The starting design is a 70-residue helical minibinder directed at a DUF4375 domain-containing protein from Verrucomicrobiota. All structures here are modeled, so every effect on binding is a prediction drawn from them, not a measurement.

Target: MVTKIWLQLYFIALAFAHPAVGQSVSDPARIEVYITPYYNSEGPVVEIGRFGKGLAAKDEPEFVETILKMKQSWRELRFPEMYVAAIRLYDLGFRNESTYWFYSAQYRGRLFASLVDQEKMGSMGASAFELVQAANAFQQLVGPYINGYAFGDIDRLLQIVERVQKENKTVPELEKLYPGVTFKRKLEWTAGNGSLNEGLTKFVSILKDQKTSLKKTRIDNGTEAKFSKLTNKEFPSASIR

Starting design: MSIEEVAMRATIKVQAVGLNKEQIEELLEEFEEEFGDELDEDEREFLEMAKEENTPQAAQMFLEFVLDNR

This is the structural model for those sequences.
Amino acid sequence: MVTKIWLQLYFIALAFAHPAVGQSVSDPARIEVYITPYYNSEGPVVEIGRFGKGLAAKDEPEFVETILKMKQSWRELRFPEMYVAAIRLYDLGFRNESTYWFYSAQYRGRLFASLVDQEKMGSMGASAFELVQAANAFQQLVGPYINGYAFGDIDRLLQIVERVQKENKTVPELEKLYPGVTFKRKLEWTAGNGSLNEGLTKFVSILKDQKTSLKKTRIDNGTEAKFSKLTNKEFPSASIR
Amino acid sequence: MSIEEVAMRATIKVQAVGLNKEQIEELLEEFEEEFGDELDEDEREFLEMAKEENTPQAAQMFLEFVLDNR
Repeated sequence: MVTKIWLQLYFIALAFAHPAVGQSVSDPARIEVYITPYYNSEGPVVEIGRFGKGLAAKDEPEFVETILKMKQSWRELRFPEMYVAAIRLYDLGFRNESTYWFYSAQYRGRLFASLVDQEKMGSMGASAFELVQAANAFQQLVGPYINGYAFGDIDRLLQIVERVQKENKTVPELEKLYPGVTFKRKLEWTAGNGSLNEGLTKFVSILKDQKTSLKKTRIDNGTEAKFSKLTNKEFPSASIR
Repeated sequence: MSIEEVAMRATIKVQAVGLNKEQIEELLEEFEEEFGDELDEDEREFLEMAKEENTPQAAQMFLEFVLDNR
């Protein structure tokens, strides 16, 4: 019963995937914000978070200040605003900082989905359901750009993932971050986060083991050349360096 | 190697290397050939949908579903 609901979420995520999800990365320099089903010309479909206004800032100094404020509020961030930060950072050329925010957002989004009470998730229009769909949509639309860049320097990617792992040793106050969502009992939260953390340990191990073969395949199929022209602007108080 | 380890390695490859449609199809068919009998009914149903969609994103979602069930 629970498994069928989860499978329906996966199938609905595929059906809700933006038309561009099936497209290859044609311009690796910029992620088109308008292609995410959860951020359109009428605004976000789910509540982004309290930094949504600053994340939309056209003025780069104002945007940078917003990111710095978000770093000061790290434990109080919602995963959608972390994904939006990653997208905007990437498009502005802060690509190492963008990679850090992407992997942090992905961790937080996976944590959210794993700890939601799936029997009380609801369906289309329900807060929990829409947030899980948003996490999937962000990953599908943004991942090819940021991972295309990030896997060009696997040593830096390892540092980023290990930092994300260290920064997520404790579960944030999910009920405060996501009002209206029913979560599993709190006694399950530590074990759920522990499993996700162990998943990153395995990811790090495999990445180290496959570093050379991944690089070779990226070179052979042209992906390395496609992304190697991208540069990185250093972010003030960068999360990684 | 176990289904879990192979699924993680395949997920990383999908993320890292920009596979085209033919390479995604081959990846999923090889996974099915080796581990098809270890998949439950829901995983088999997802695999068939991912093969039909034939995108890196659908393949990644399938592989992550397999990992989440382990």

The binder sits across two patches. Its helix 1 lays Met8, Ile12, Ala16 and Val17 along a surface that includes the target's Phe151, Phe203, Ile206 and Leu214, while its Glu4 and Arg9 form salt bridges with target Lys202 and Asp209. Binder helices 3 and 4 bring Phe46, Met49, Met61 and Phe65 against the target's N-terminal helix, around Leu7, Tyr10, Phe11 and Leu14.

## Variant 1: positions 16, 64 and 68

Changing the binder's Ala16 to Leu, Glu64 to Arg and Asp68 to Ser sharply decreases predicted affinity. The variant has no reliable modeled pose, so only the old contacts offer clues. Ala16 in helix 1 rests against target Phe151 and Leu214, where leucine may not fit. In helix 4, Glu64 pairs with target Arg110, which would tend to repel another arginine, and Asp68 hydrogen-bonds to target Tyr10. Any of the edits could be responsible.

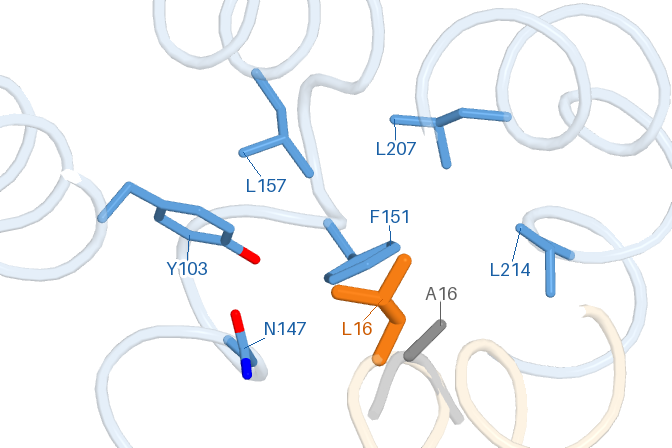
Ala16 to Leu, overlaid on the earlier pose near target Phe151 and Leu214, with the old side chain gray, the new one orange and target residues blue. Here and below, any dashes link polar atoms that lie close in one sampled model; some don't hold up in repeat predictions, and the text doesn't count them.

## Variant 2: positions 8, 12 and 17

With Met8 to Leu, Ile12 to Val and Val17 to Ala, all in helix 1, the design is expected to be a stronger binder. Leu8 takes over methionine's packing against target Lys202 and Ile206. Val12 keeps target Phe203, Ile206 and Leu214 but loses Phe151. Ala17 gives up packing on target Leu214 and Arg218, retaining Thr217 and the backbone hydrogen bonds to Asn221 and Thr223. Smaller side chains may let the helix settle more comfortably, though no edit can be credited alone. This becomes the best design so far.

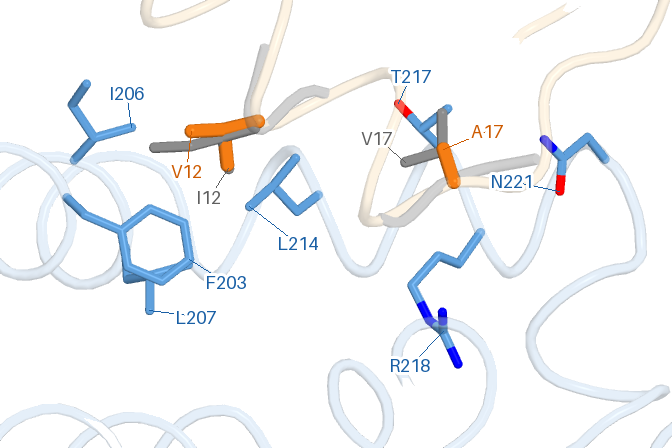
Ile12 to Val and Val17 to Ala beside target Phe203, Ile206, Leu214 and Thr217.

## Variant 3: positions 12, 17 and 53

Predicted affinity is about the same after Val12 to Ile, Ala17 to Leu and Glu53 to Ala. In helix 1, Ile12 regains target Phe151 and Leu17 reaches target Leu214, while binder Leu8 picks up target Phe203. Position 53, in helix 3, has no lasting contact either way. The added hydrophobic contact brings no net benefit, and the edits are not kept.

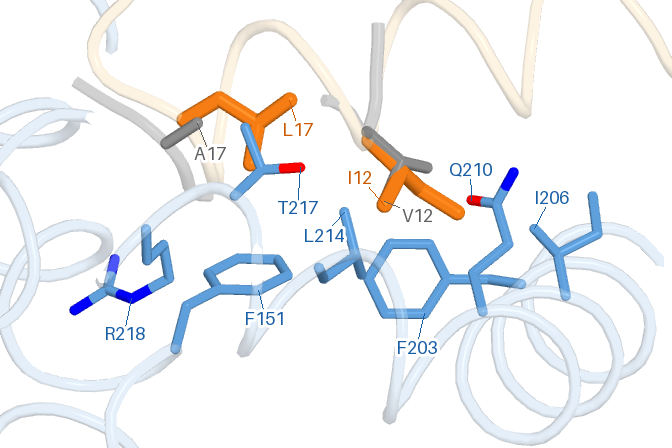
Val12 to Ile and Ala17 to Leu near target Phe151, Leu214 and Thr217.

## Variant 4: positions 16, 45 and 57

Ala16 to Glu, Glu45 to Ile and Gln57 to Phe together give what is expected to be a far weaker binder. Glu16 touches target Phe151 and Arg218 but loses Leu214 and the backbone hydrogen bond to Arg218. In helix 3, Ile45 loses glutamate's faint contact with target Phe11. In helix 4, Phe57 keeps target Gln140 and trades Val21 for Leu14, Asn136 and Gln139.

The pose shifts, separating binder Ala17 from target Thr217 and Asn221 and breaking the salt bridge from binder Glu4. A larger, charged residue at position 16 is one plausible cause, and the bulky Phe57 is another.

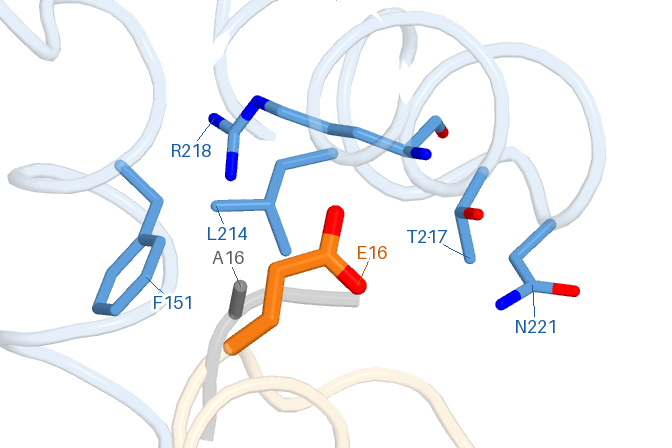
Ala16 to Glu beside target Phe151, Leu214 and Arg218.

## Variant 5: positions 16, 58 and 65

Combining Ala16 to Gln, Ala58 to Ser and Phe65 to Val produces a large decrease in predicted affinity. Gln16 still meets target Phe151 and Leu214, but its backbone bond to Arg218 is gone. Along helix 1, Leu8, Gln15 and Ala17 lose target Ile206, Phe151 and Thr217, respectively. In helix 4, Ser58 loses a marginal contact with target Leu14, and Val65 only grazes Leu7, as phenylalanine did. The pattern suggests that glutamine unseats helix 1, although the edit is not isolated.

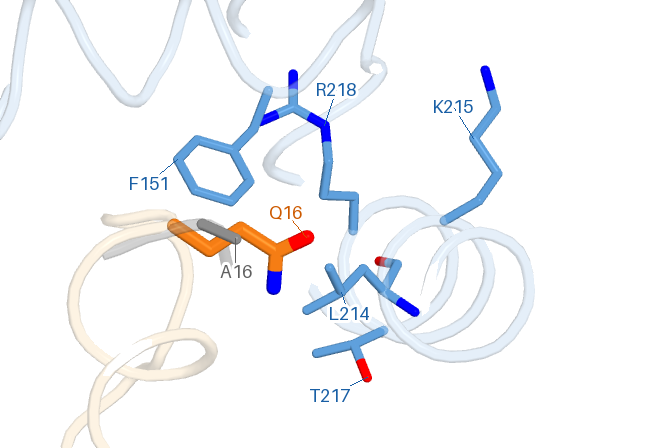
Ala16 to Gln near target Phe151, Leu214 and Arg218.

## Variant 6: positions 9, 13 and 15

The variant carrying Arg9 to Pro, Lys13 to Ile and Gln15 to Ala is expected to be a much weaker binder. Its placement on the target is uncertain. Before these helix 1 edits, Arg9 packs against target Ile206 and Gln210 and pairs with Asp209, Lys13 brushes target Leu214 and Thr217, and Gln15 rests on target Phe151. Proline is the likeliest culprit, since it removes the charge and tends to disrupt helices, but the other edits may contribute.

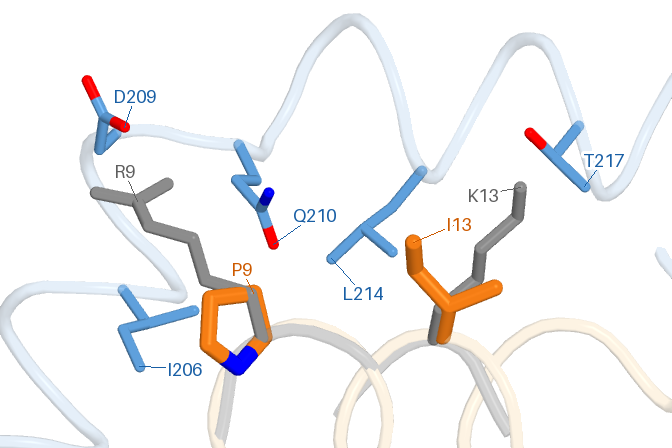
Arg9 to Pro and Lys13 to Ile, overlaid on the earlier pose near target Ile206, Asp209 and Leu214.

## Variant 7: position 63

Leu63 to Phe, in helix 4, increases predicted affinity. Neither side chain steadily touches the target. Elsewhere, binder Glu45 gains packing on target Phe11, while binder Glu4 loses its salt bridge with Lys202 and Arg9 leaves Gln210. These contacts do not explain the gain; phenylalanine may improve packing within the binder itself. The edit is kept, making this the best design so far.

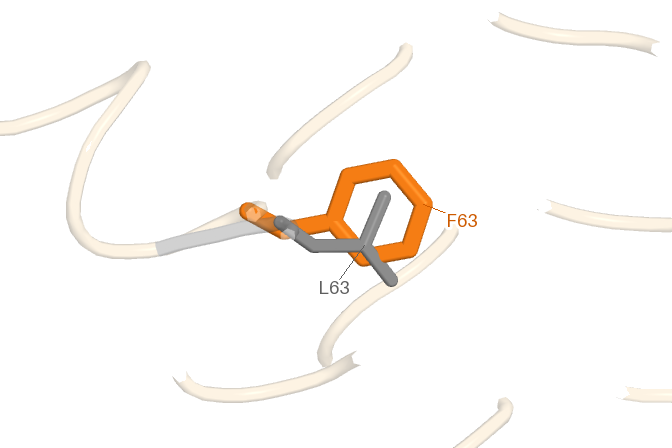
Leu63 to Phe, with no target residue near enough to show.

## Variant 8: position 10

Predicted affinity decreases when Ala10 is changed to Asn. This helix 1 position makes no persistent target contact in either form. Binder Arg9 and Lys13 gain target Gln210 and Leu214, but Val12 loses Phe151, which it touches in the best design so far, and Thr55 loses Gly22. Asparagine favors a helix less than alanine does, so the cost may come through the binder's own structure.

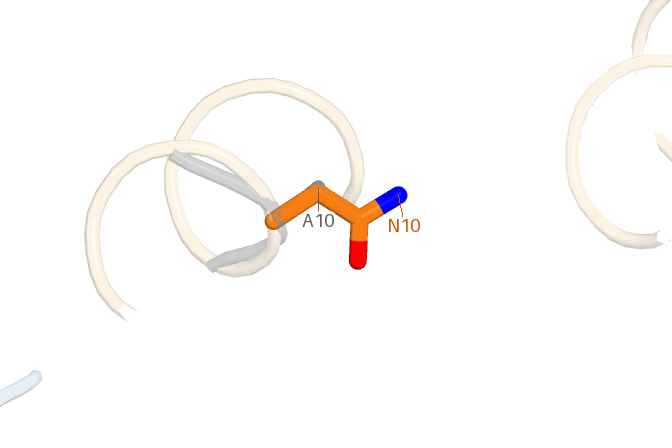
Ala10 to Asn, with no target residue in drawing range.

## Variant 9: position 65

Phe65 to Tyr is expected to make a weaker binder. In the best design so far, this helix 4 ring packs against target Val2, Leu7 and Tyr10. Tyrosine meets target Trp6 instead, and binder Asp68 loses its hydrogen bond to Tyr10. In this setting, the added hydroxyl appears to draw the ring out of its hydrophobic seat.

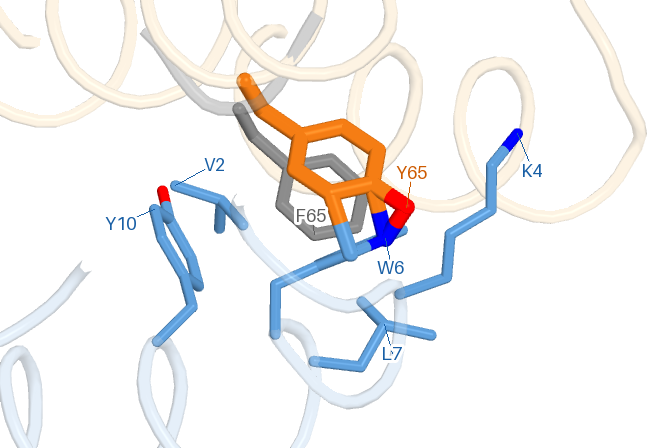
Phe65 to Tyr among target Val2, Trp6, Leu7 and Tyr10.

## Variant 10: position 19

After Leu19 to Met, in the loop following helix 1, predicted affinity decreases. Leucine lightly touches target Thr217 and Asn221, and methionine only Asn221. Binder Gln23 also loses its hydrogen bond to Asn221, and Phe46 and Thr55 lose target Leu14 and Gly22. The branched leucine may hold the loop and its neighbors in place better than flexible methionine.

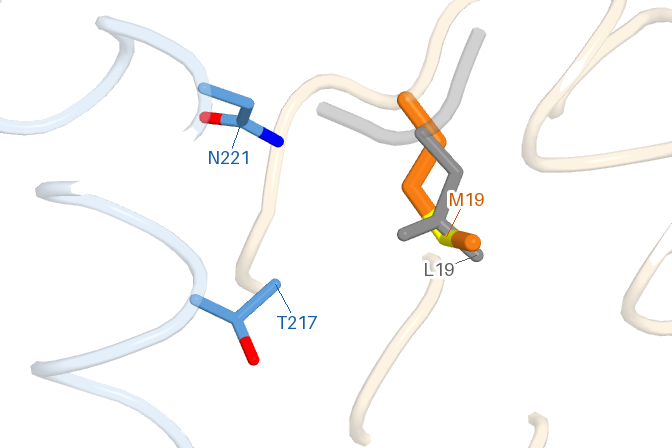
Leu19 to Met next to target Thr217 and Asn221.

## Variant 11: position 42

Asp42 to Ser leaves predicted affinity essentially unchanged. Aspartate, in helix 3, lies against target Leu7, whereas serine has no steady partner. That contact between a charged group and a hydrocarbon seems to be worth little. The design keeps Asp42.

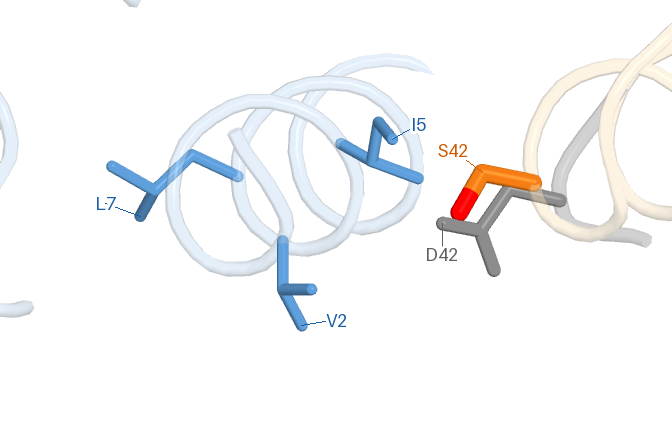
Asp42 to Ser near target Val2, Ile5 and Leu7.

## Variant 12: position 16

Ala16 to Met, made alone, brings a steep decrease in predicted affinity. Methionine keeps target Phe151 and the backbone bond to Arg218, leaves Leu214, and extends to Asn147, Leu157, Phe203 and Leu207. Meanwhile, binder Val12 and Gln15 come off Phe151, and Ala17 loses its backbone bond to target Thr223. The long side chain seems to gain its contacts by displacing its neighbors. A size limit here would also fit the variants with leucine, glutamate and glutamine.

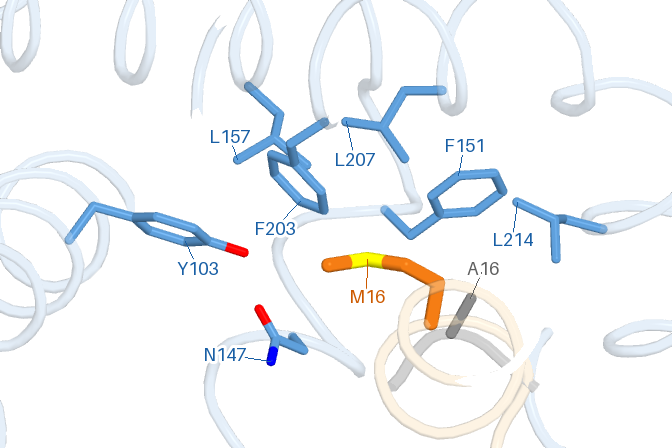
Ala16 to Met among target Asn147, Phe151, Leu157, Phe203 and Leu207.

## Variant 13: position 42

With Asp42 to Glu, the design is expected to be a weaker binder. The longer acid meets target Thr3 in place of Leu7. Since serine also gives up Leu7 without penalty, the cost more likely lies elsewhere: binder Glu45, Gln57 and Gln23 lose their contacts with target Phe11, Val21 and Asn221, respectively.

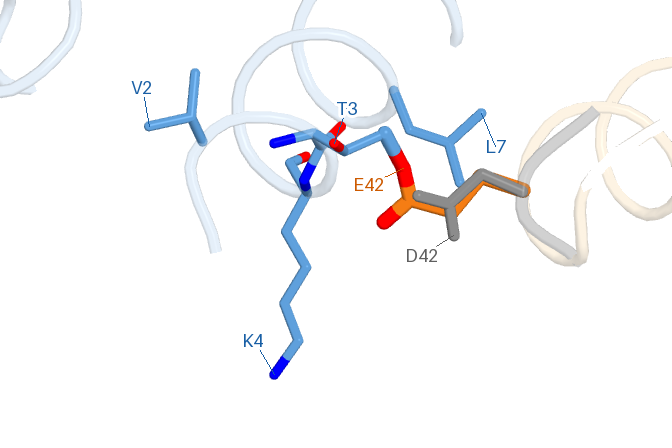
Asp42 to Glu near target Thr3, Lys4 and Leu7.

## Variant 14: position 55

Thr55 to Ser, in the loop before helix 4, makes no clear difference to predicted affinity. Without the methyl group, the residue no longer packs on target Gly22, and binder Gln57 loses target Val21. These contacts appear dispensable. Thr55 stays.

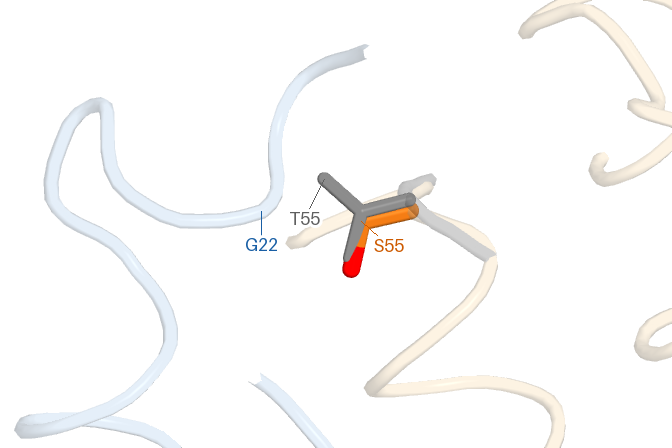
Thr55 to Ser beside target Gly22.

## Variant 15: positions 65, 68 and 69

Predicted affinity holds about level with Phe65 to Tyr, Asp68 to Asn and Asn69 to Ile, all in helix 4. This time Tyr65 stays on target Leu7 and Tyr10, and Asn68 preserves the hydrogen bond to Tyr10, which evidently needs no charge. Positions 65 and 69 both lose target Val2. Tyrosine's effect thus seems to depend on its neighbors, though which one compensates is unclear. The edits are not carried forward.

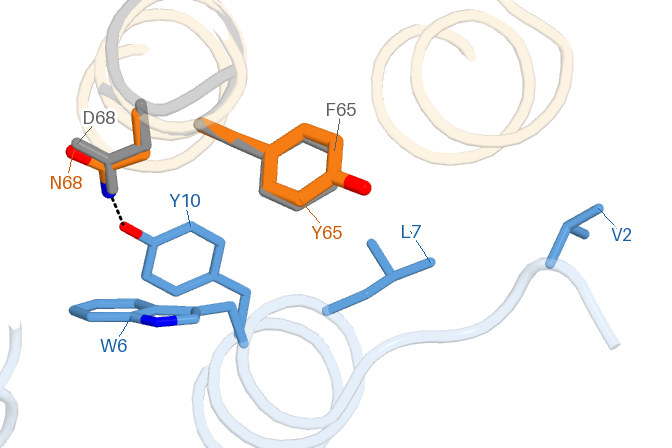
Phe65 to Tyr and Asp68 to Asn near target Leu7 and Tyr10.

## Variant 16: positions 8, 46 and 64

Leu8 to Met, Phe46 to Val and Glu64 to Ser yield a design expected to bind about as well as the best design so far. Met8 packs on target Lys202 and Ile206 just as leucine does. Val46, in helix 3, keeps target Leu7 but loses Tyr10, Phe11 and Leu14. Ser64 gives up the salt bridge with target Arg110 and a hydrogen bond to Gln139, merely grazing Tyr10. Binder Asp42 gains a hydrogen bond to target Thr3. The contacts do not explain why so much loss costs so little, and the edits are left out.

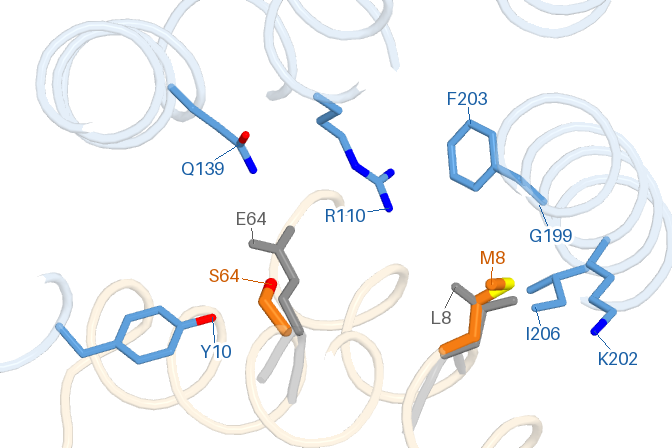
Leu8 to Met and Glu64 to Ser, with target Lys202, Ile206, Arg110 and Gln139.

## Variant 17: positions 17, 46 and 65

Ala17 to Ser, Phe46 to Tyr and Phe65 to Leu together decrease predicted affinity. Ser17 preserves alanine's contacts. Tyr46 keeps target Leu7 and Phe11, and packs on Gln8 and hydrogen-bonds to its backbone, but leaves Tyr10 and Leu14. Leu65 keeps target Leu7 and exchanges Val2 and Tyr10 for Lys4. Binder Gln23 and Glu45 also lose target Asn221 and Phe11. New contacts form elsewhere, but having both 46 and 65 move off Tyr10 may outweigh them.

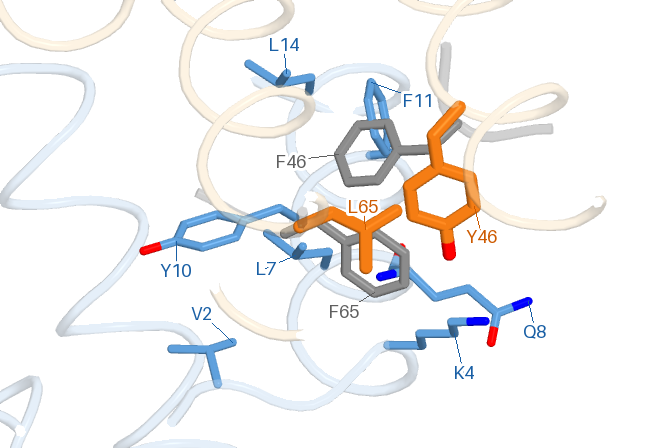
Phe46 to Tyr and Phe65 to Leu near target Lys4, Leu7, Gln8 and Tyr10.

## What the predictions favor

The best design overall is variant 7, carrying Met8 to Leu, Ile12 to Val, Val17 to Ala and Leu63 to Phe. It has a confidently modeled interface and is expected to be a far stronger binder than the starting design.

Final design: MSIEEVALRATVKVQAAGLNKEQIEELLEEFEEEFGDELDEDEREFLEMAKEENTPQAAQMFFEFVLDNR

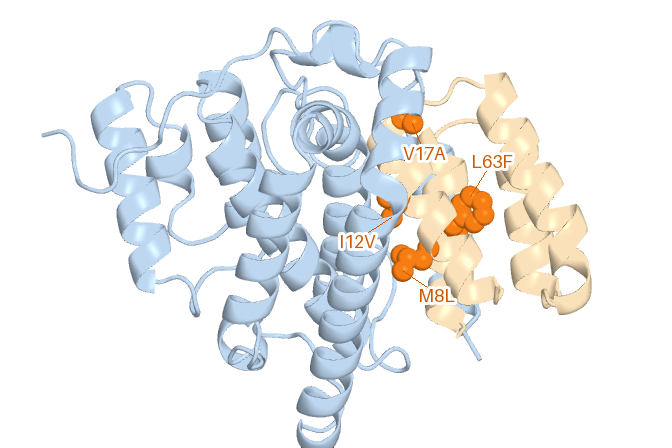
The final complex, with the target pale blue, the binder pale orange and side chains changed from the start as orange spheres.

Against the target's Phe151, Phe203, Ile206 and Leu214, the predictions favor a closely fitting helix 1: leucine or methionine at binder position 8, a compact hydrophobic residue at 12, and alanine at 16. Every variant with a larger residue at 16 is predicted to be much weaker. Alanine suffices at 17, whose backbone bonds to target Asn221 and Thr223, and Arg9 supplies a charge partner for target Asp209.

On the target's N-terminal helix, the favored arrangement has hydrophobic side chains at binder positions 46, 49, 61 and 65, although 49 and 61 are never varied. Phenylalanine is the best-supported choice at 65, with aspartate or asparagine at 68 bonding to target Tyr10. Binder positions 42 and 55 tolerate serine, and the Glu64 salt bridge can be lost in at least one combination.

Residues with little or no target contact also matter, and the predictions favor Ala10, Leu19 and Phe63 in the binder. They argue against extra bulk at 16, glutamate at 42, tyrosine alone at 65 and, more tentatively, proline within helix 1 or arginine facing the target's Arg110.